# A minibinder against a Geobacter thioesterase

The target is a thioesterase from Geobacter.

Target sequence: MNDLFGHIVYSYTRADAINDGVLIDLSERYPEQCGMYRFPVGCTAAVWSLIEHGVAADTGATPAGIVWDILYMSQNYMVARPDEQTVFFDVIIPDARRSKVHRLKAVCHPGDKMEPVITVMLPEED

Starting binder sequence: PPPVPSREEGRRVSRELAREVEAAVGDEPEAFFEELFRRFLARFPARESVEVFERGILAVIPR

Folding the sequences together gives this model.
């Protein structure tokens, strides 16, 4: 009987991942852009690195602008393929001296309070 | 037995309900999702409708 000696169930939450820098809370940082979605949005550190490289590559680029483009493109693919909890999409992000097409995925899964949340990640990420 | 919607019907009804739910309770994610789910199952009470609702969730992600 685990109640007799106490038992502690440790779980790694979405809040923990954000605090550790594993996930970036886009809804917190870019609420205007993420208002395009009804549910909270985040991205992996790898996707955030793509955003930062785009900003560094193009003096006219901003993090908010690239976030907008990512969300806009992902929602277009959601309309086209709405029968899934994962959508793959293409987005143009500045890179070096030219923009580059990146394939990303958006995954809808339960958040810490069972609300749907969306995480944008590289196709090969889990 | 109670009807289970097709995936296409489920998505269509979820989009319809999303507009009604937003008007009724606002757009705070937890409250919105809870009410959307509740109304969906009120219309399609079979247990199998849960999977149809979940599979159609991308349809209501865009505003």
């Amino acid at each position: 009987m685990n109640d007799l000696f106490g038992h502690i169930v440790y779980s790694y939450t979405r809040a923990d991942a954000i605090n550790d820098g594993v996930l970036i809370d886009l809804s917190e940082r870019y609420p205007e852009q993420c208002g395009m979605y009804r549910f909270p949005v985040g991205c992996t550190a790898a996707v955030w690195s793509l955003i930062e490289h785009g900003v560094a590559a193009d003096t006219g680029a901003t993090p908010a602008g690239i976030v907008w483009d990512i969300l806009y493109m992902s929602q277009n693919y959601m309309v086209a393929r709405p029968d899934e909890q994962t959508v793959f999409f293409d987005v143009i992000i500045p890179d070096a001296r030219r923009s580059k097409v990146h394939r990303l995925k958006a995954v809808c899964h339960p958040g810490d309070k069972m609300e749907p949340v969306i995480t944008v990640m590289l196709p090969e990420e889990d | 037995p109670p009807p289970v919607p097709s995936r296409e019907e489920g998505r269509r009804v979820s989009r319809e309900l999303a507009r009604e739910v937003e008007a009724a309770v606002g757009d705070e994610p937890e409250a919105f999702f809870e009410e959307l789910f509740r109304r969906f199952l009120a219309r399609f009470p079979a247990r199998e409708s849960v999977e149809v609702f979940e599979r159609g969730i991308l349809a209501v992600i865009p505003r």

Every structure and every effect on binding described here is predicted by computation, not measured.

## The C-terminal loop and the helices beside it

The first mutant is A18M/E30L/P62F, and predicted affinity rises. In the binder's C-terminal loop, Pro62 rests against target Gln75 and Met78. Phe62 keeps these contacts and a backbone hydrogen bond to target Arg38, while also reaching target Met36, Tyr37 and Val79, a largely hydrophobic patch suited to an aromatic ring.

On binder helix 1, Met18 lies against target Arg38, which alanine only grazes. On helix 2, Leu30 stays against target Lys113 but gives up the glutamate's salt bridge. Phe62 is a plausible source of the gain, though the replacements are not tested separately. All three enter the template, the design on which the next mutants are built.

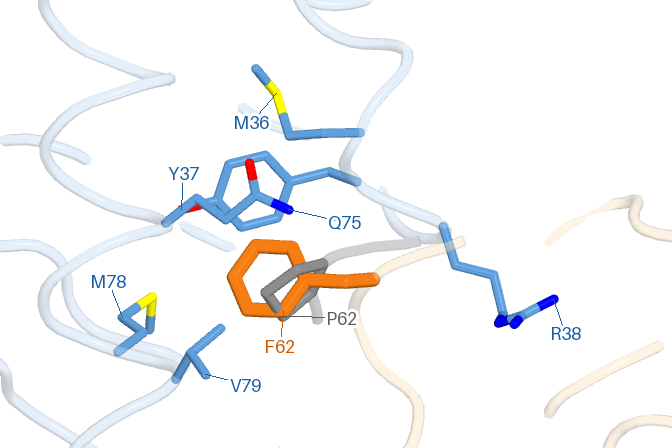
P62F near target Met36, Tyr37, Arg38, Gln75, Met78 and Val79, with the old side chain gray, the new one orange and target residues blue. These views use one predicted model apiece and draw its polar contacts as dashes; the text follows the consensus of the predictions, so the two can differ.

F33Y leaves predicted affinity about the same. Either ring at this helix 2 position sits against target Met114, Glu115 and Pro116, and the added hydroxyl finds no steady partner. The template keeps Phe33.

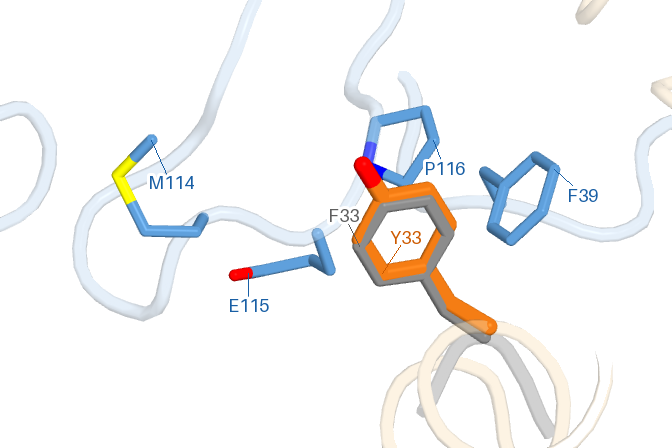
F33Y beside target Phe39, Met114, Glu115 and Pro116.

The calculation is indifferent to S14A. Neither serine nor alanine at this helix 1 position holds a contact with the target. Binder Phe33 picks up target Phe39 without evident benefit, and the template stands.

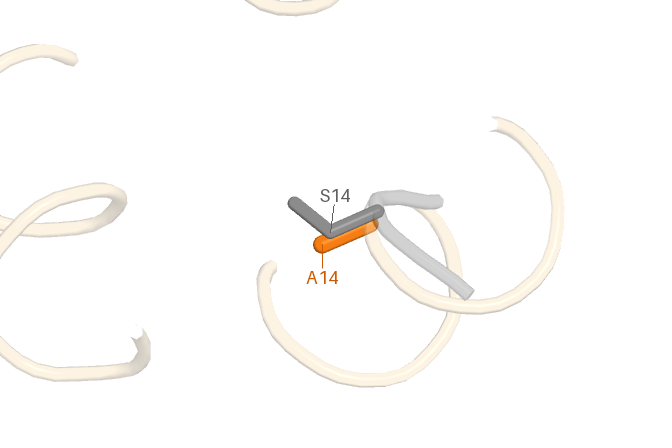
S14A, with no target residue near enough to draw.

With V60S, predicted binding is weaker. Val60, at the end of binder helix 3, hydrogen-bonds through its backbone to target Arg38, whereas Ser60 only brushes target Arg38 and Phe39. Binder Met18 also loses contact with the arginine. Since serine has the same backbone groups, the valine side chain probably helps position this segment. Val60 stays.

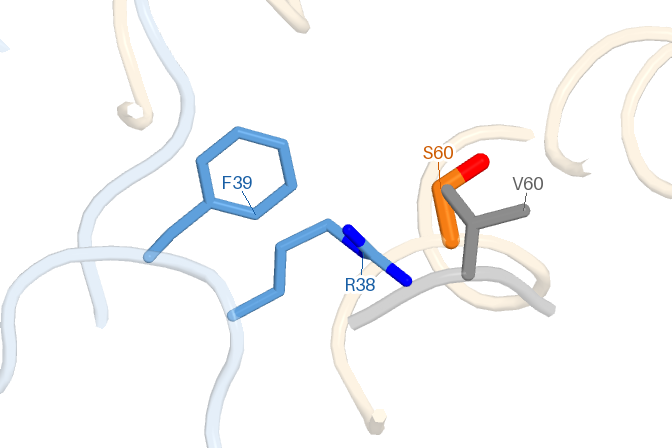
V60S next to target Arg38 and Phe39.

R7H/L30E/L58K/F62R is disfavored by the calculation. Binder Arg62 retains only target Gln75 and Val79, losing the rest of the phenylalanine's patch and the backbone bond to target Arg38. A charged group is probably a poor match for that surface. Elsewhere in the binder, Glu30 restores the salt bridge to target Lys113 but sits near the like charge of Glu115, and His7 loses a marginal contact with target Asp83. Binder Lys58 hydrogen-bonds to the target backbone at Met78, Arg81 and Glu84, yet the new polar contacts do not rescue the mutant.

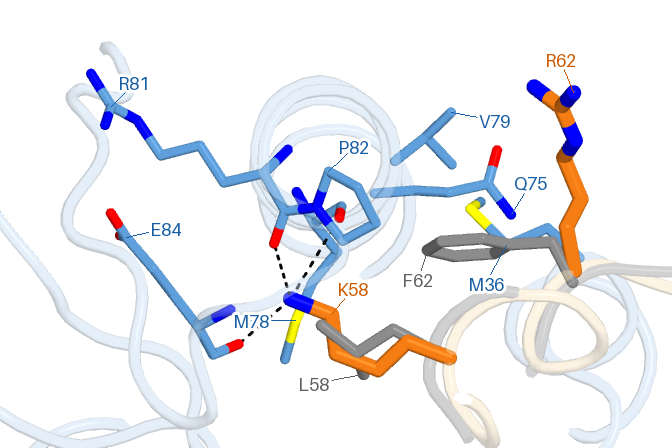
L58K and F62R among target Met36, Gln75, Met78, Val79, Arg81, Pro82 and Glu84.

For L30Y, predicted binding is essentially unchanged. Tyrosine leans on target Lys113 just as leucine does, and its larger ring finds no further partner. The template retains Leu30.

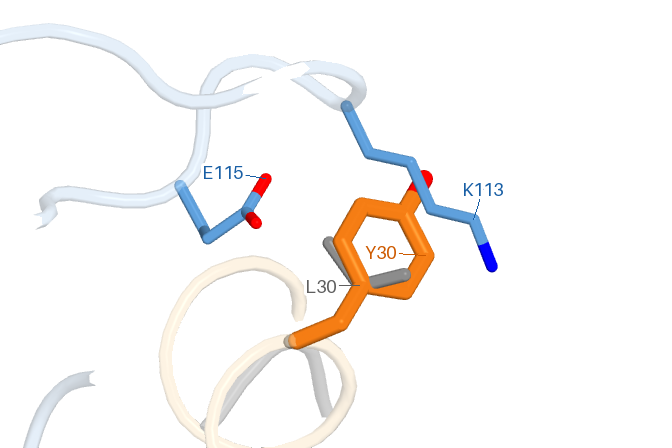
L30Y beside target Lys113 and Glu115.

## The packing faces of helices 2 and 3

F33I/R55V/F62L makes predicted affinity fall sharply. Binder Ile33 touches target Pro116 but no longer Met114 or Glu115, and binder Leu62 holds only target Tyr37 and Gln75. Binder Val55 settles against target Asp83, while binder Met18 and Ile57 lose target Arg38 and Pro116, respectively. Both rings have become smaller aliphatic groups, so hydrophobicity without the same reach may be insufficient, although the cost cannot be assigned to one site.

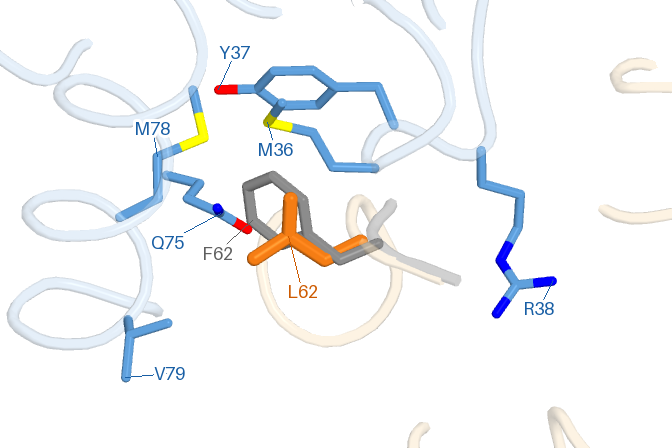
F62L facing target Met36, Tyr37, Arg38, Gln75, Met78 and Val79.

The mutant F33M/I57W/V60Q/F62V is strongly disfavored by the calculation. In the template, Phe33 and Ile57 meet target Pro116, Val60 bonds to target Arg38, and Phe62 covers the patch around target Met78. The mutant cannot be placed reliably, so its contacts are unknown. Disturbing so much of the binding face at once may leave too little to fix its orientation.

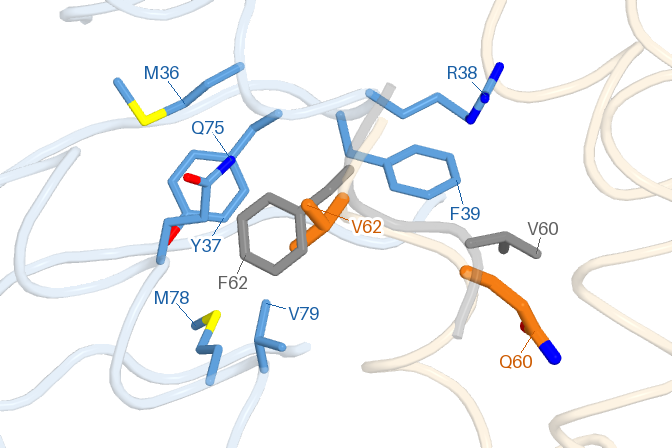
F62V and V60Q with target Met36, Tyr37, Arg38, Phe39, Gln75, Met78 and Val79.

With P29V/F32Q/L58N, predicted binding is much weaker. The template's Pro29 and Phe32 together cover target Arg38, Phe39 and Pro40, while its Leu58 lies against target Pro82, Glu84 and Cys108. No trustworthy bound arrangement emerges for the mutant. Exchanging two hydrophobic side chains for polar amides could undermine this packing, but that is an inference from the old contacts alone.

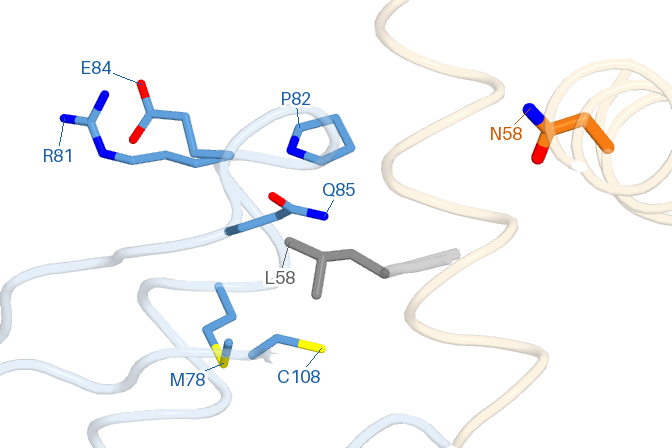
L58N, with the mutant laid onto the template's pose, near target Met78, Arg81, Pro82, Glu84, Gln85 and Cys108.

G56A raises predicted affinity. Neither residue makes a lasting contact with the target, but the neighbors on binder helix 3 gain some: Arg55 hydrogen-bonds to the backbone of target Asp83, Ile57 reaches target Phe39, and Leu58 meets target Asp83. Binder Ile61 loses target Tyr37. Alanine favors a helix more than glycine does, so it may steady the segment that presents these side chains. Ala56 joins the template.

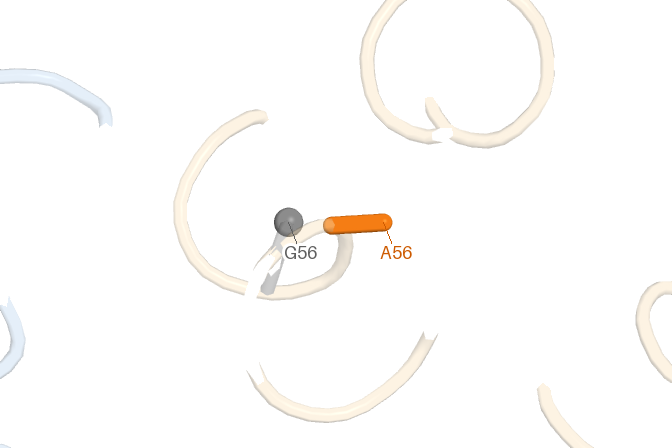
G56A, with no target residue within drawing distance.

P3S/M18A/F33Y/F37R is favored by the calculation. Binder Tyr33 preserves the ring's packing on target Met114, Glu115 and Pro116 and now hydrogen-bonds to the Met114 backbone. Binder Ala18 gives up most of the contact with target Arg38, suggesting that the methionine is dispensable, and binder Ile61 loses target Met78. Binder positions 3 and 37 have no steady target contact before or after.

The new hydrogen bond is a tempting explanation, but F33Y alone is neutral on the earlier template, so the credit belongs to the set. All four replacements are carried forward.

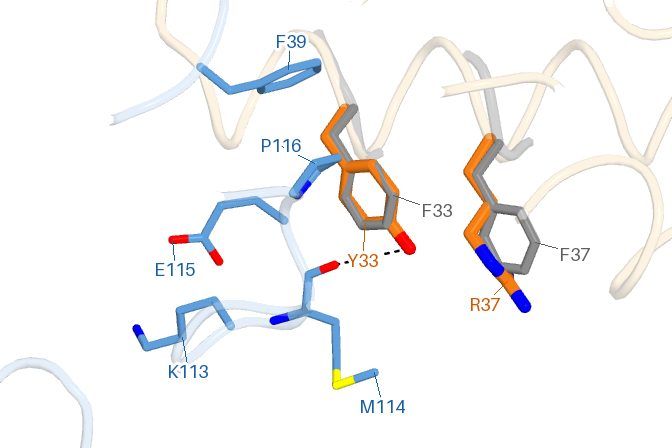
F33Y and F37R with target Phe39, Lys113, Met114, Glu115 and Pro116.

For A18K/Y33L/L58P/V60P, predicted affinity falls steeply. The mutant's position on the target is too uncertain to read contacts from. In the binder, Leu33 removes the hydroxyl available to target Met114, and Lys18 could bring a positive charge near target Arg38. Two prolines might also distort helix 3, where Leu58 meets the target loop around Glu84 and Val60 bonds to target Arg38. These possibilities cannot be separated here.

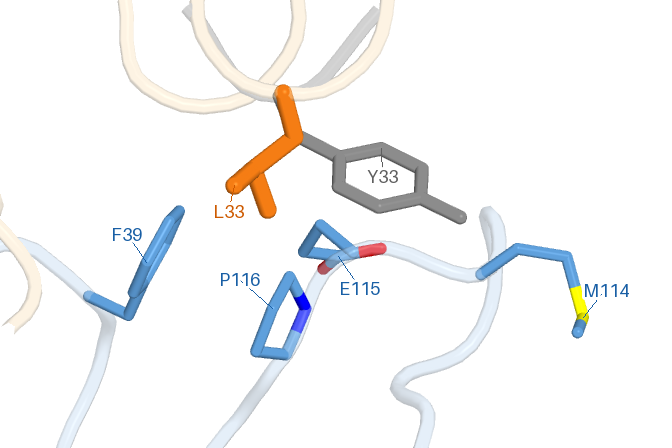
Y33L, with the mutant superposed on the template's pose, beside target Phe39, Met114, Glu115 and Pro116.

## The target's Asp83 loop and the binder's periphery

L58P on its own leaves predicted binding about level. Binder Pro58 keeps target Glu84 and Gln85 but loses Asp83 and Cys108. In apparent compensation, binder Ala59 forms a backbone-to-backbone hydrogen bond with target Pro82, and binder Ile61 regains target Met78. The binder's Arg11 trades its salt bridge to target Asp83 for packing, its Tyr33 loses the bond to target Met114, and its Ile57 leaves target Phe39. This proline alone therefore does not explain the preceding mutant's fall. The template keeps Leu58.

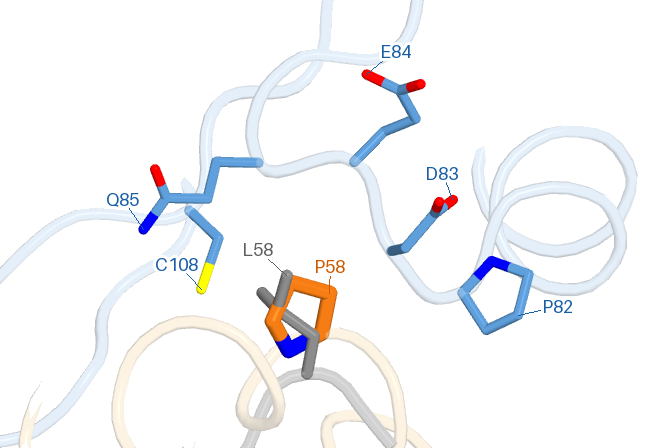
L58P near target Pro82, Asp83, Glu84, Gln85 and Cys108.

P1Q/S6T/R43I/R47P is neither favored nor disfavored by the calculation. None of these binder positions engages the target steadily with either side chain, which fits their tolerance of quite different chemistry. The replacements are not kept.

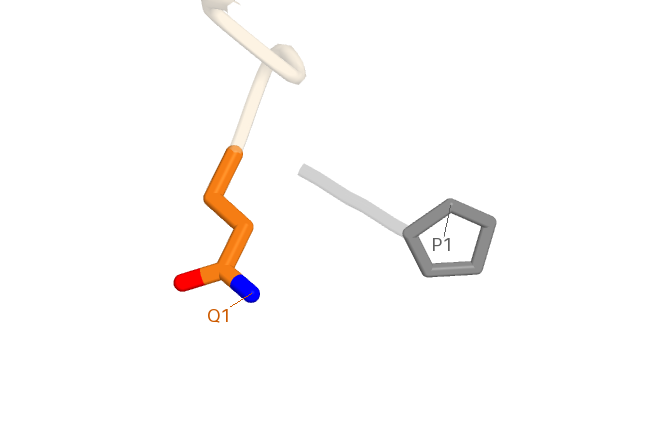
P1Q, with the old binder laid onto the new pose and no target residue close enough to draw.

With R55M, predicted affinity holds about steady. The hydrogen bond from binder Arg55 to the backbone of target Asp83 gives way to methionine packing on the same residue. The exchange appears roughly even, and Arg55 remains.

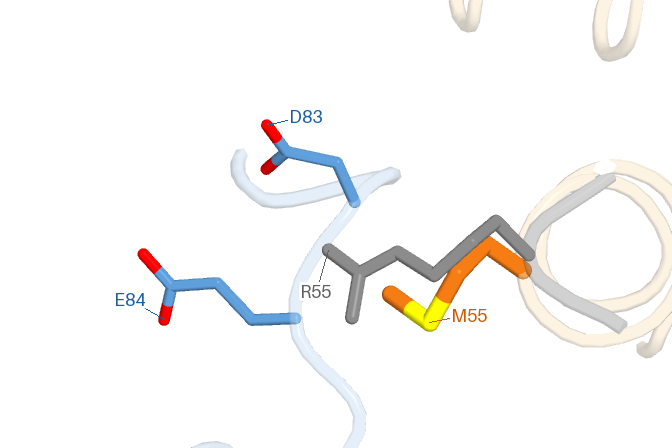
R55M beside target Asp83 and Glu84.

## Around target Arg38 and the edges of the site

Y33F/F62Y/R63L weakens predicted binding. Binder Phe33 loses the hydrogen bond to target Met114, though it gains target Phe39. Binder Tyr62 keeps target Tyr37, Gln75 and Val79 but loses Met36 and Met78, perhaps because its hydroxyl fits poorly there. Binder Leu63 preserves the backbone pairing with target Met36 while losing the bond to target Gly35 and the packing on target Arg38. Removing a like charge beside that arginine is not enough to offset the other changes.

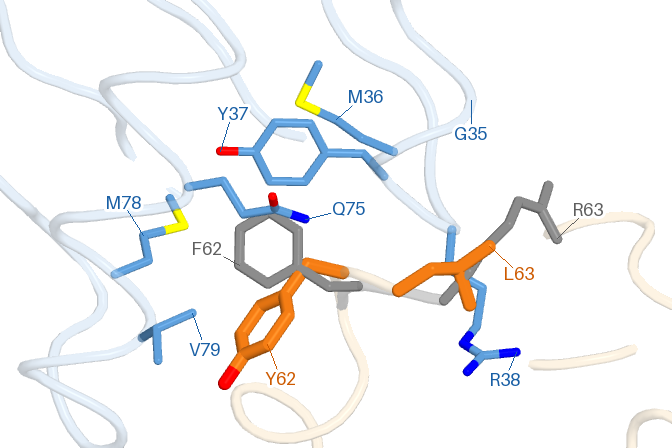
F62Y and R63L among target Gly35, Met36, Tyr37, Arg38, Gln75, Met78 and Val79.

The calculation on A18F/L30V/V60I gives much weaker predicted binding. Binder Phe18 gains packing on target Arg38, binder Val30 touches target Glu115 as well as Lys113, and the backbones of binder Gly26 and Asp27 bond to target Arg38. However, binder Ile60 rests on target Phe39 and lacks valine's backbone bond to Arg38. The binder's Tyr33 also loses its hydrogen bond, and its Ile57 leaves target Phe39. The parallel with V60S suggests that the geometry at position 60 matters, although this mutant does not isolate it.

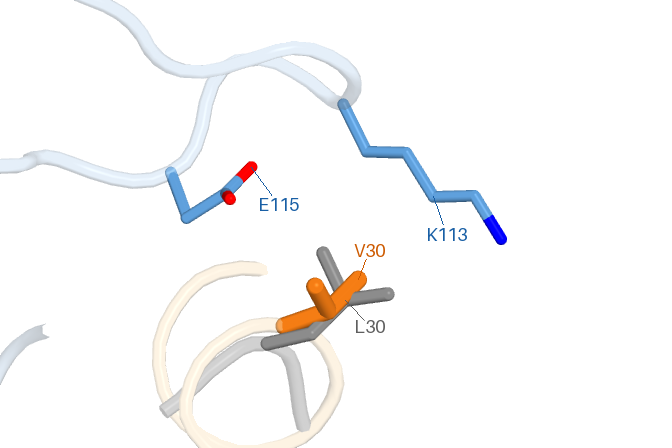
L30V next to target Lys113 and Glu115.

R11Y/D27F/R55S/L58V is heavily disfavored by the calculation. Binder Tyr11 lies on target Pro82 in place of arginine's salt bridge to Asp83, and binder Ser55 makes no bond to that aspartate's backbone. Binder Val58 loses target Glu84, while binder position 27 only skims target Arg38 either way. Binder Arg63 also loses its bond to target Gly35. Each polar link to target Asp83 is lost without net cost in an earlier mutant, so the fall may reflect several losses together.

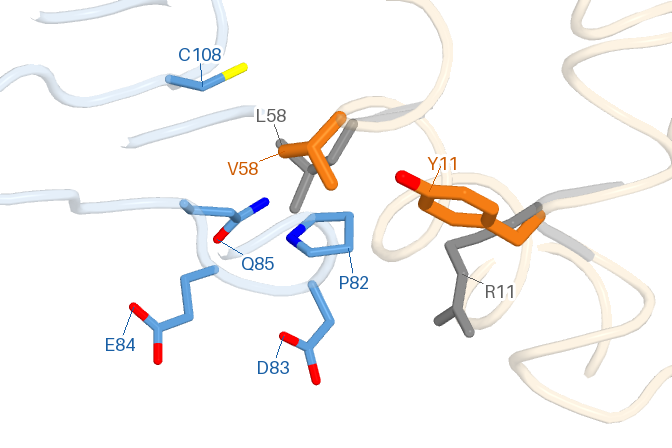
L58V and R11Y with target Pro82, Asp83, Glu84, Gln85 and Cys108.

## The whole interface

The best design is the template established by P3S/M18A/F33Y/F37R. It differs from the start by P3S/E30L/F33Y/F37R/G56A/P62F, its predicted binding is far stronger, and its interface is modelled with confidence.

Final binder sequence: PPSVPSREEGRRVSRELAREVEAAVGDEPLAFYEELRRRFLARFPARESVEVFERAILAVIFR

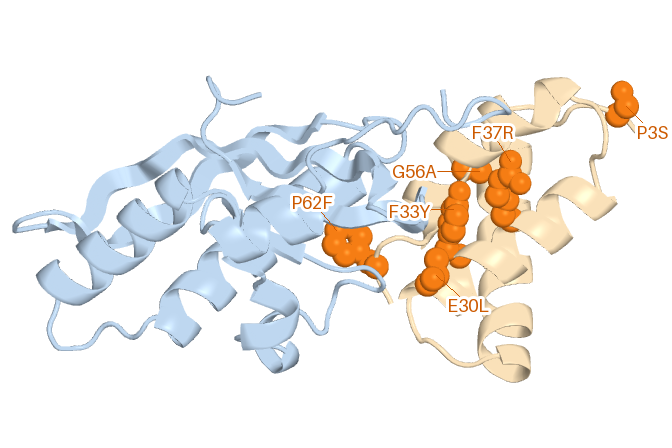
The final complex, with the target pale blue, the binder pale orange and side chains that differ from the start shown as orange spheres.

The predictions favor a binder whose C-terminal loop lays Phe62 across target Met36, Tyr37, Gln75, Met78 and Val79. Beside it, the backbones of binder Val60 and Ile61 bond to target Arg38, binder Glu22 supplies the opposite charge, and binder Arg63 bonds to target Gly35 and Met36. Nonpolar side chains at binder positions 29, 32, 57 and 61 gather around target Phe39, and an aromatic ring at binder position 33 covers target Met114 to Pro116. Alanine is preferred to glycine at binder position 56, probably as support for helix 3.

There is more latitude at binder position 30, which accepts leucine or tyrosine against target Lys113. Binder Arg11, Arg55 and Leu58 hold the target's Asp83 loop, with Met55 or Pro58 tolerated singly. The predictions disfavor serine at binder position 60, along with combinations that replace Phe62 or Val60, remove the ring at 33, make hydrophobic packing residues polar, or strip several contacts from the Asp83 loop at once.